# Side-chain changes in a minibinder against a *Crocosphaera* phytochrome-domain protein

The target, a phytochrome chromophore attachment site domain-containing protein from *Crocosphaera*, is modelled with this sequence: MGRFAELIQQNNNSKKLMQFAIKELQQVLKVDRVAIYRFASDWSGKFIIESVAANWPKLVGTELSQVKDSAIQETQGGRYLRRESLQVNDIYQTQENDLPLSLLEQSQTKAYLLVPIFNGEKLWGLLGIFQNDRPRQW

The starting binder has 91 residues: LSEKEKKLLQIESEIELLHSVYFIFFEPTVNYIHFEKVKKIRKENGISEDSEDEEVLKNEEKLYEKIRKKEYKKFKKKMKKVVKIFLKMNQ

Folding the sequences together gives this model.
Amino acid sequence: MGRFAELIQQNNNSKKLMQFAIKELQQVLKVDRVAIYRFASDWSGKFIIESVAANWPKLVGTELSQVKDSAIQETQGGRYLRRESLQVNDIYQTQENDLPLSLLEQSQTKAYLLVPIFNGEKLWGLLGIFQNDRPRQW
Amino acid sequence: LSEKEKKLLQIESEIELLHSVYFIFFEPTVNYIHFEKVKKIRKENGISEDSEDEEVLKNEEKLYEKIRKKEYKKFKKKMKKVVKIFLKMNQ
Repeated sequence: MGRFAELIQQNNNSKKLMQFAIKELQQVLKVDRVAIYRFASDWSGKFIIESVAANWPKLVGTELSQVKDSAIQETQGGRYLRRESLQVNDIYQTQENDLPLSLLEQSQTKAYLLVPIFNGEKLWGLLGIFQNDRPRQW
Repeated sequence: LSEKEKKLLQIESEIELLHSVYFIFFEPTVNYIHFEKVKKIRKENGISEDSEDEEVLKNEEKLYEKIRKKEYKKFKKKMKKVVKIFLKMNQ
């Protein structure tokens, strides 16, 4: 991210439109949560926007939103720098959890999909899609 | 940079980010529509779901490109609307 990009961070109006987009996606895909995960410079991250069904715990606005010591942080962006996605059909039957298991359990996640979000050529964050009521084929 | 110039750069960056987020849905949508149409066409024409006939696959590729072009036009119209709303919100 260049000098000018760093000066133009955090527009609340774009968050409102992104909120609308992820709500639409949640409804189309019939999933329990869609969330946007923003990377910090040290590759830790924070869930900043979410659309979640009423019966499930919220991430945004809670201590669960801040994620440290993830596999993504250890690999400094990992597969997502290569524009690759991760599909986890069952959090207990995969060798490739990029989010901490404790976070997944506390958010009651059973399956998830992570898709990289680029701003230009720079990896900005992830779109997270989560199923809670059952494991799921993506 | 002036405050006006900083604001304009912020707006441009946020539009690009919105575009990126909305575009994530594009390829899955095209793939789903293509899959459903291919399944229907194969069933209606007595073509095995497992067929690897070169002419069948070539026709399905042509169908994919037609679907993709149509869906991309829809995506562009949606993005024009989203950008217009965003600019109004930033007045």

The site combines a helical stretch of the target, including Asn13, Ser14, Leu17, Met18, Ala21 and Leu25, with strand and loop residues from Val115 to Leu127. The binder's first helix lies against both regions, and its second reaches target Asn13, Leu17 and Glu24. All structures and binding outcomes here are computed predictions, and none comes from an assay.

## The polar edges

The first design combines Leu1→Lys, at the binder's N-terminus, with Ser13→Thr in the first helix. Predicted binding moves sharply downward, and the model finds no dependable placement for the binder. Leu1 has no lasting target contact, whereas Ser13 hydrogen-bonds to target Asn119. Threonine's extra methyl group may crowd that bond, although the two changes are not separated.

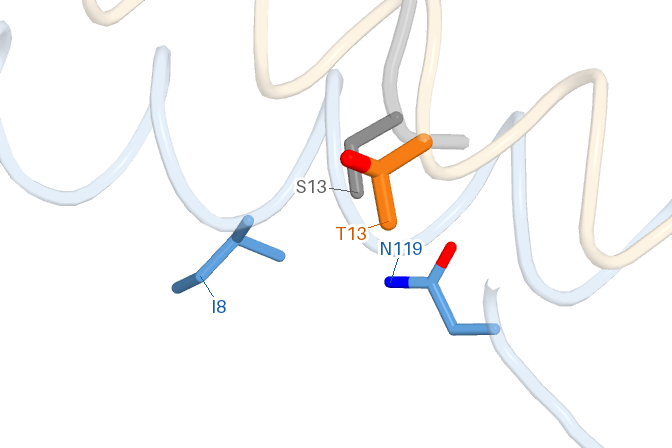
Ser13→Thr near target Ile8 and Asn119, with the old side chain gray, the new one orange and target residues blue. Each close-up shows one of several predicted models, with close polar atoms joined by dashes; the discussion ignores those that don't recur across predictions.

Calculations indicate that Asn90→Ser, at the end of the second helix, is roughly neutral toward complex formation. Asparagine rests against target Asn13 and hydrogen-bonds to it, while the shorter serine only grazes Asn13 and Gln10. That bond appears dispensable, and the starting design is kept.

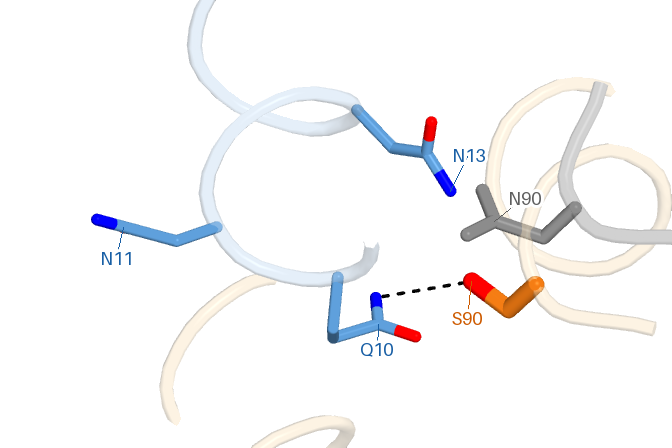
Asn90→Ser beside target Gln10, Asn11 and Asn13.

## Along the target's helical face

A design with Phe25→Lys and Phe86→Tyr may well bind far less tightly than the best design so far. In the starting binder, Phe25 covers target Ala21 and Leu25, and Phe86 covers target Asn13, Ser14 and Leu17. Both replacements add polarity, but with no credible complex to inspect, neither can be singled out.

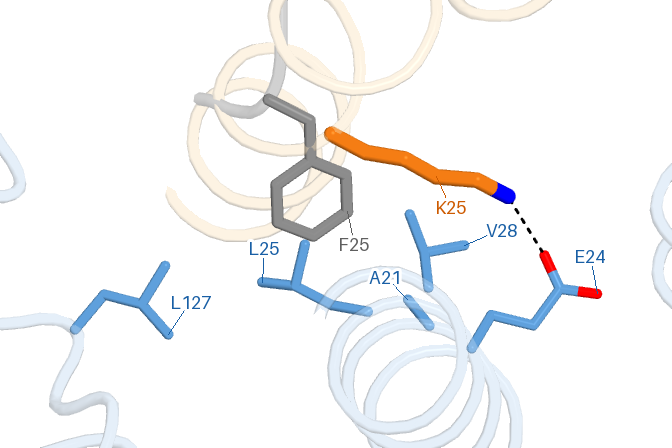
Phe25→Lys among target Ala21, Glu24, Leu25, Val28 and Leu127.

With Phe25→Lys and Pro28→Ala, predicted affinity is much higher than that of the best design so far. Lysine keeps phenylalanine's contacts with target Ala21 and Leu25 and adds a salt bridge to target Glu24. Ala28 brushes target Leu25 and Leu29, where proline has no stable contact, and binder Tyr32 and Phe35 now reach target Leu29 and Gln137, respectively. Removing proline may let the first helix lie better along the target, though neither change is tested alone. Both are carried forward.

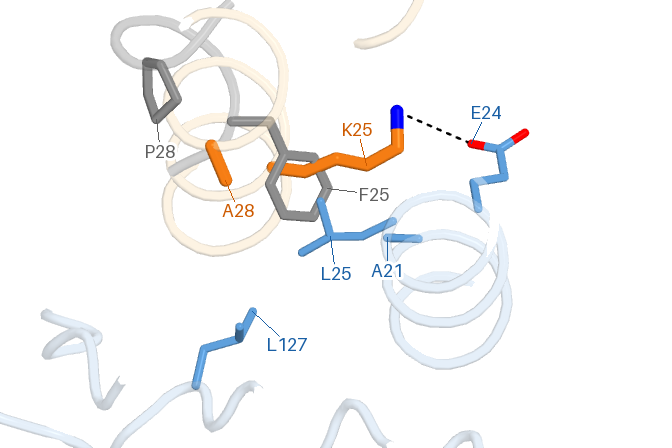
Phe25→Lys and Pro28→Ala, with target Ala21, Glu24, Leu25 and Leu127.

## Between the target's helix and strands

For Glu16→Gln, the direction of predicted binding is steeply downward. Glutamine preserves glutamate's hydrogen bond to the backbone of target Gly120 and also touches target Asn119. However, the binder shifts, and its Ser13 and Ser20 lose their hydrogen bonds to target Asn119 and the Phe118 backbone. Since the two side chains are similar in size, the carboxylate itself seems to matter.

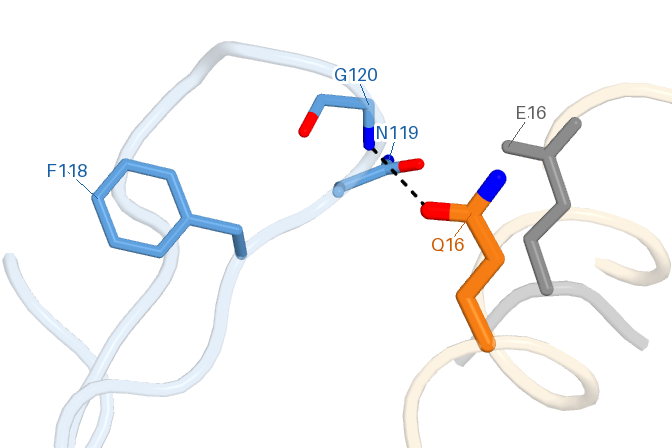
Glu16→Gln beside target Phe118, Asn119 and Gly120.

Calculations indicate that Glu14→Ser with Leu17→Tyr strongly disfavors complex formation, leaving no reliable binding arrangement. Binder Glu14 lies against target Ser14, and binder Leu17 against target Met18 and Trp124. Shortening the first could remove useful contact, and enlarging the second could overfill a nonpolar space.

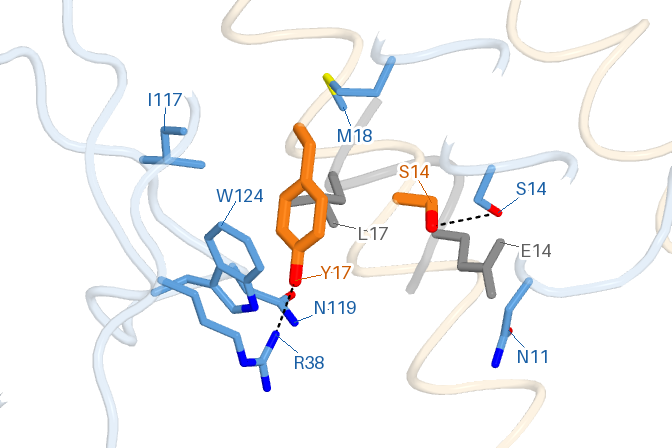
Glu14→Ser and Leu17→Tyr, with target residues including Ser14, Met18, Ile117 and Trp124.

Taken alone, Glu16→Leu is expected to bind far less tightly than the best design so far. Leucine cannot replace the hydrogen bond to target Gly120 and makes only glancing contact with target Asn119. The binder again moves, losing the bond from its Ser20 to the target backbone, which is consistent with glutamate holding this edge in register.

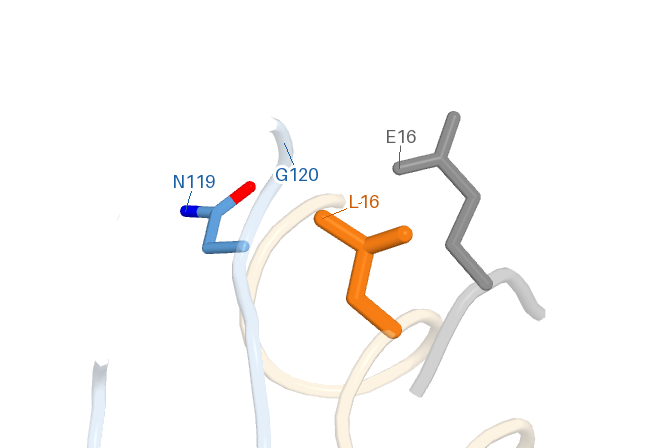
Glu16→Leu next to target Asn119 and Gly120.

The Glu14→Pro design has much lower predicted affinity, and its position on the target is unresolved. It gives up the side chain that meets target Ser14. Proline also lacks the backbone NH needed within a helix, so the result may reflect distortion as much as lost contact.

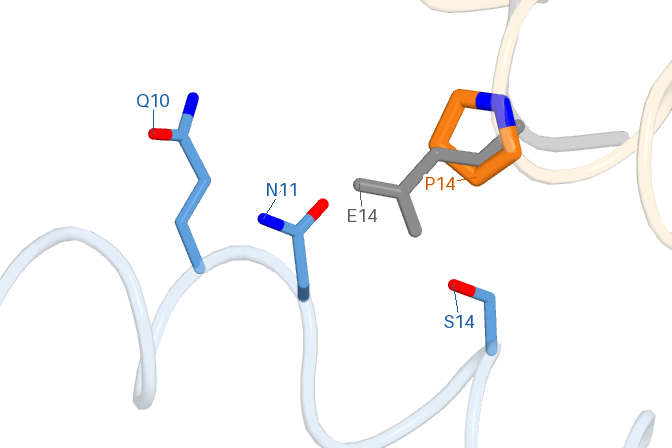
Glu14→Pro laid onto the earlier design's pose, near target Gln10, Asn11 and Ser14.

Glu16→Phe together with Leu18→Phe sends predicted binding downward. Phe16 trades the bond to target Gly120 for contact with target Ile117, Asn119 and Trp124. Phe18 keeps leucine's contacts with target Leu17 and Met18, leaves target Ser14, and reaches target Phe4 and Ala21. The binder shifts and both Ser13 and Ser20 lose their hydrogen bonds, a cost that the added nonpolar contact apparently does not repay.

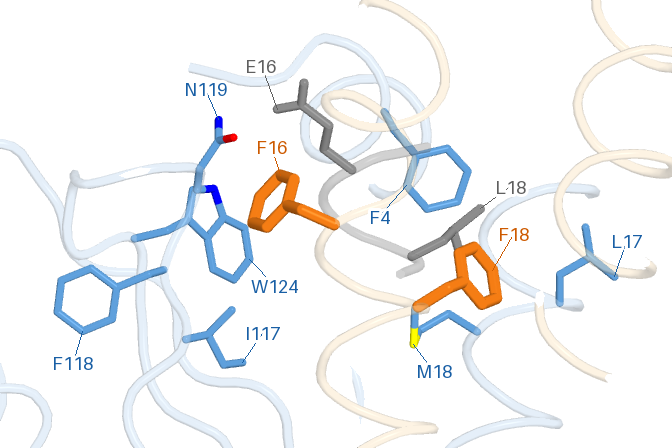
Glu16→Phe and Leu18→Phe, with target residues including Phe4, Met18, Ile117 and Trp124.

Glu14→Leu with Tyr32→His is calculated to disfavor the complex strongly, and no convincing model of it emerges. Leucine puts a nonpolar group opposite the hydroxyl of target Ser14. Histidine offers less hydrophobic surface than tyrosine, which lies on target Val28 and Leu29. Either could be responsible.

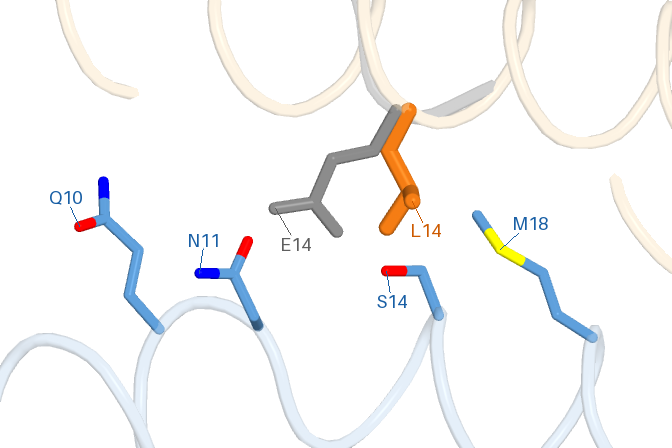
Glu14→Leu laid onto the earlier design's pose, near target Gln10, Asn11, Ser14 and Met18.

The Ile24→Leu design may well bind far more weakly than the best design so far. Isoleucine contacts target Val115, Ile117 and Leu127, whereas leucine keeps only Leu127 and gains target Leu25. Binder Ser20 also loses its backbone partner, and binder Val21 leaves target Ile117. Equal size and hydrophobicity do not suffice, perhaps because leucine's differently placed methyl groups fit the strands poorly.

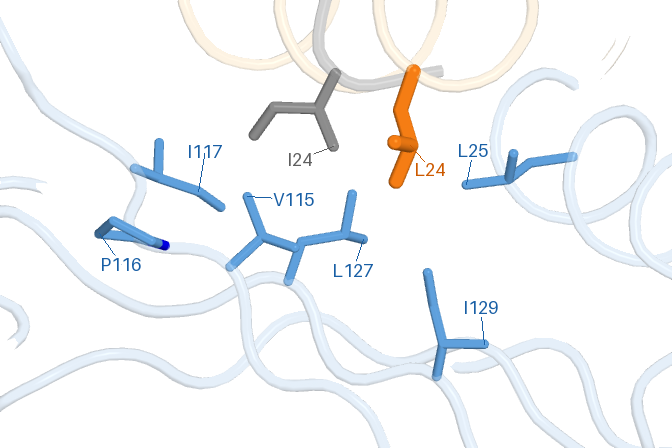
Ile24→Leu among target Leu25, Val115, Ile117 and Leu127.

With Glu16→Phe and Tyr22→His, modelled affinity is much lower. Phe16 lies on target Ile117, Phe118 and Asn119 in place of the bond to Gly120. His22 still touches target Ala21 but lacks tyrosine's hydrogen bond to the backbone of target Leu17. The blame cannot be divided, although every replacement of Glu16 has coincided with loss of the bond between binder Ser20 and target Phe118.

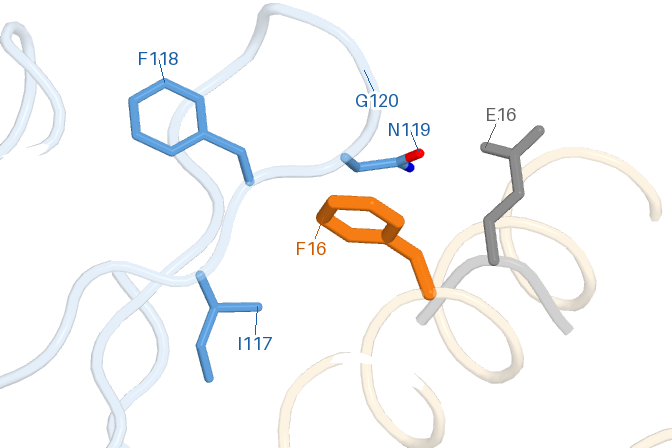
Glu16→Phe against target Ile117, Phe118, Asn119 and Gly120.

For Leu17→Phe, predicted binding falls steeply. The ring keeps contact with target Met18 but exchanges target Trp124 for Ile36 and Ile117. The binder is displaced, and its Ser13 and Ser20 lose their hydrogen bonds. Together with the earlier tyrosine design, this suggests that an aromatic ring is too bulky here.

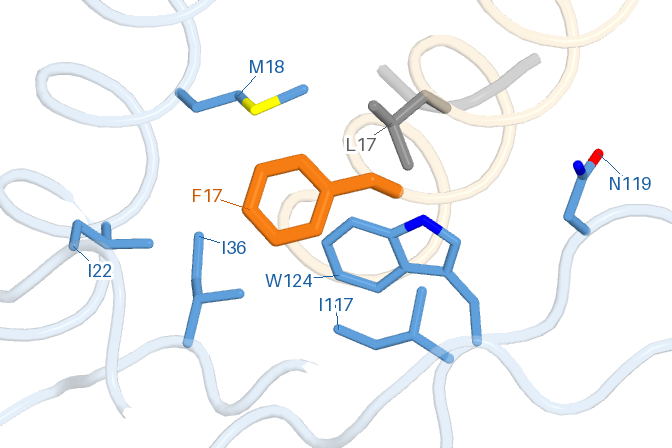
Leu17→Phe among target Met18, Ile36, Ile117 and Trp124.

## The second helix

Calculations indicate that Phe86→Tyr favors complex formation. The ring retains its contacts with target Asn13, Ser14 and Leu17, and the new hydroxyl hydrogen-bonds to the backbone of target Gln10. Elsewhere, binder Glu3 gains a salt bridge to target Arg3, and binder Gln10 meets target Leu7. A polar tip seems to suit this spot because it finds a partner without sacrificing packing. Tyr86 joins Lys25 and Ala28 in the best design so far.

Lys25 and Tyr86 fared very poorly together when Pro28 was present, so their value appears to depend on position 28.

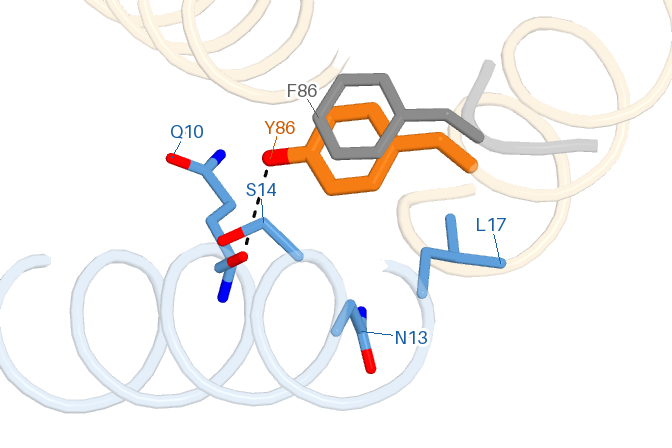
Phe86→Tyr beside target Gln10, Asn13, Ser14 and Leu17.

## The middle of the first helix

A design with Ile24→Asn and Lys25→Gly may well bind about as tightly as the best design so far, which is retained. Asn24 keeps target Val115, loses Ile117 and Leu127, and hydrogen-bonds to the backbone of target Pro116. Gly25 gives up the salt bridge to target Glu24 and only skims target Leu25 and Leu127. The new hydrogen bond, which leucine at position 24 could not make, may offset these losses, but the contacts do not fully explain the tolerance.

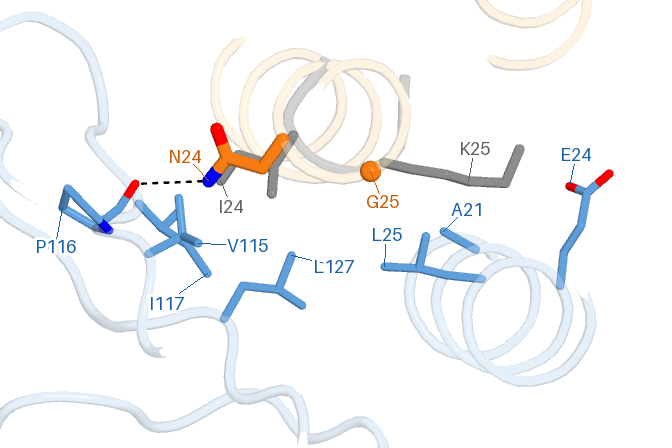
Ile24→Asn and Lys25→Gly, with target residues including Glu24, Leu25, Val115 and Pro116.

With Lys25→Tyr, predicted affinity is essentially unchanged, and lysine stays. Tyrosine covers the same target residues, Ala21, Glu24 and Leu25, without the salt bridge. That bridge therefore seems inessential, which points indirectly to Ala28 as the larger contributor to the earlier gain.

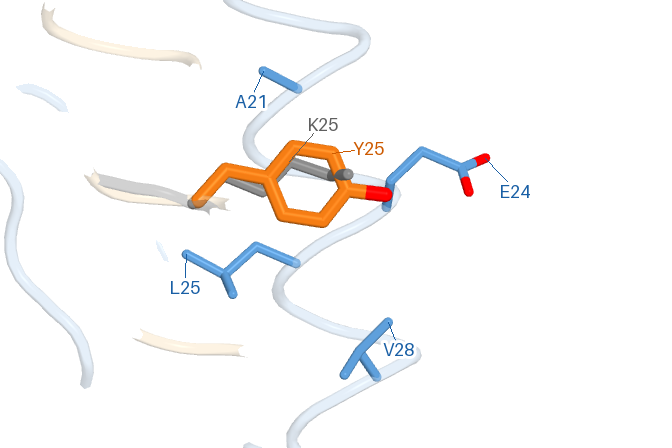
Lys25→Tyr beside target Ala21, Glu24, Leu25 and Val28.

## What the target asks of a binder

The best design overall carries Phe25→Lys, Pro28→Ala and Phe86→Tyr. It has a confidently modelled interface and is predicted to bind far better than the starting design.

Its sequence is: LSEKEKKLLQIESEIELLHSVYFIKFEATVNYIHFEKVKKIRKENGISEDSEDEEVLKNEEKLYEKIRKKEYKKFKKKMKKVVKIYLKMNQ

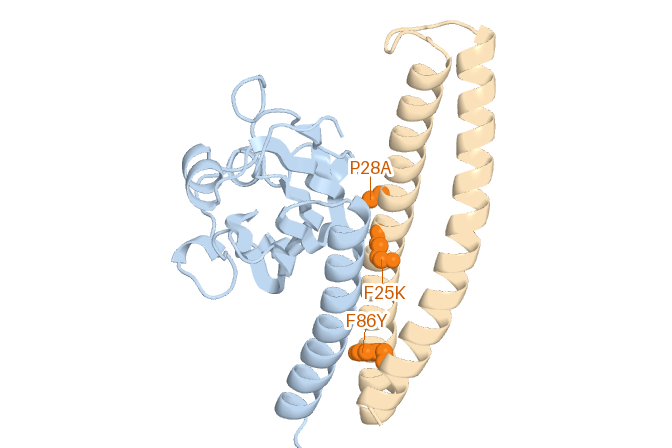
The final complex, with the target pale blue, the binder pale orange and the side chains that differ from the start as orange spheres.

The predictions favor a binder that keeps its polar contacts with the target's strand and loop: Ser13 to target Asn119, Glu16 to the Gly120 backbone and Ser20 to the Phe118 backbone. Beside these, binder Leu17, Leu18 and Val21 supply moderately sized aliphatic side chains around target Met18. Binder Glu14 and Tyr22 hydrogen-bond to the target's helical face, and Tyr32 covers target Val28 and Leu29, although the evidence for each is limited.

Alanine is preferred to proline at binder position 28, at least alongside Lys25. In that setting, position 86 favors tyrosine, whose ring packs while its hydroxyl reaches the target backbone. Position 24 suits isoleucine and accepts asparagine when paired with Gly25, while positions 25 and 90 are comparatively permissive.

The predictions argue against replacing Glu16, placing an aromatic ring at position 17, introducing proline at 14 or using leucine at 24. Extra hydrophobic contact is not favored when it pulls the binder away from its hydrogen bonds to target Phe118, Asn119 and Gly120.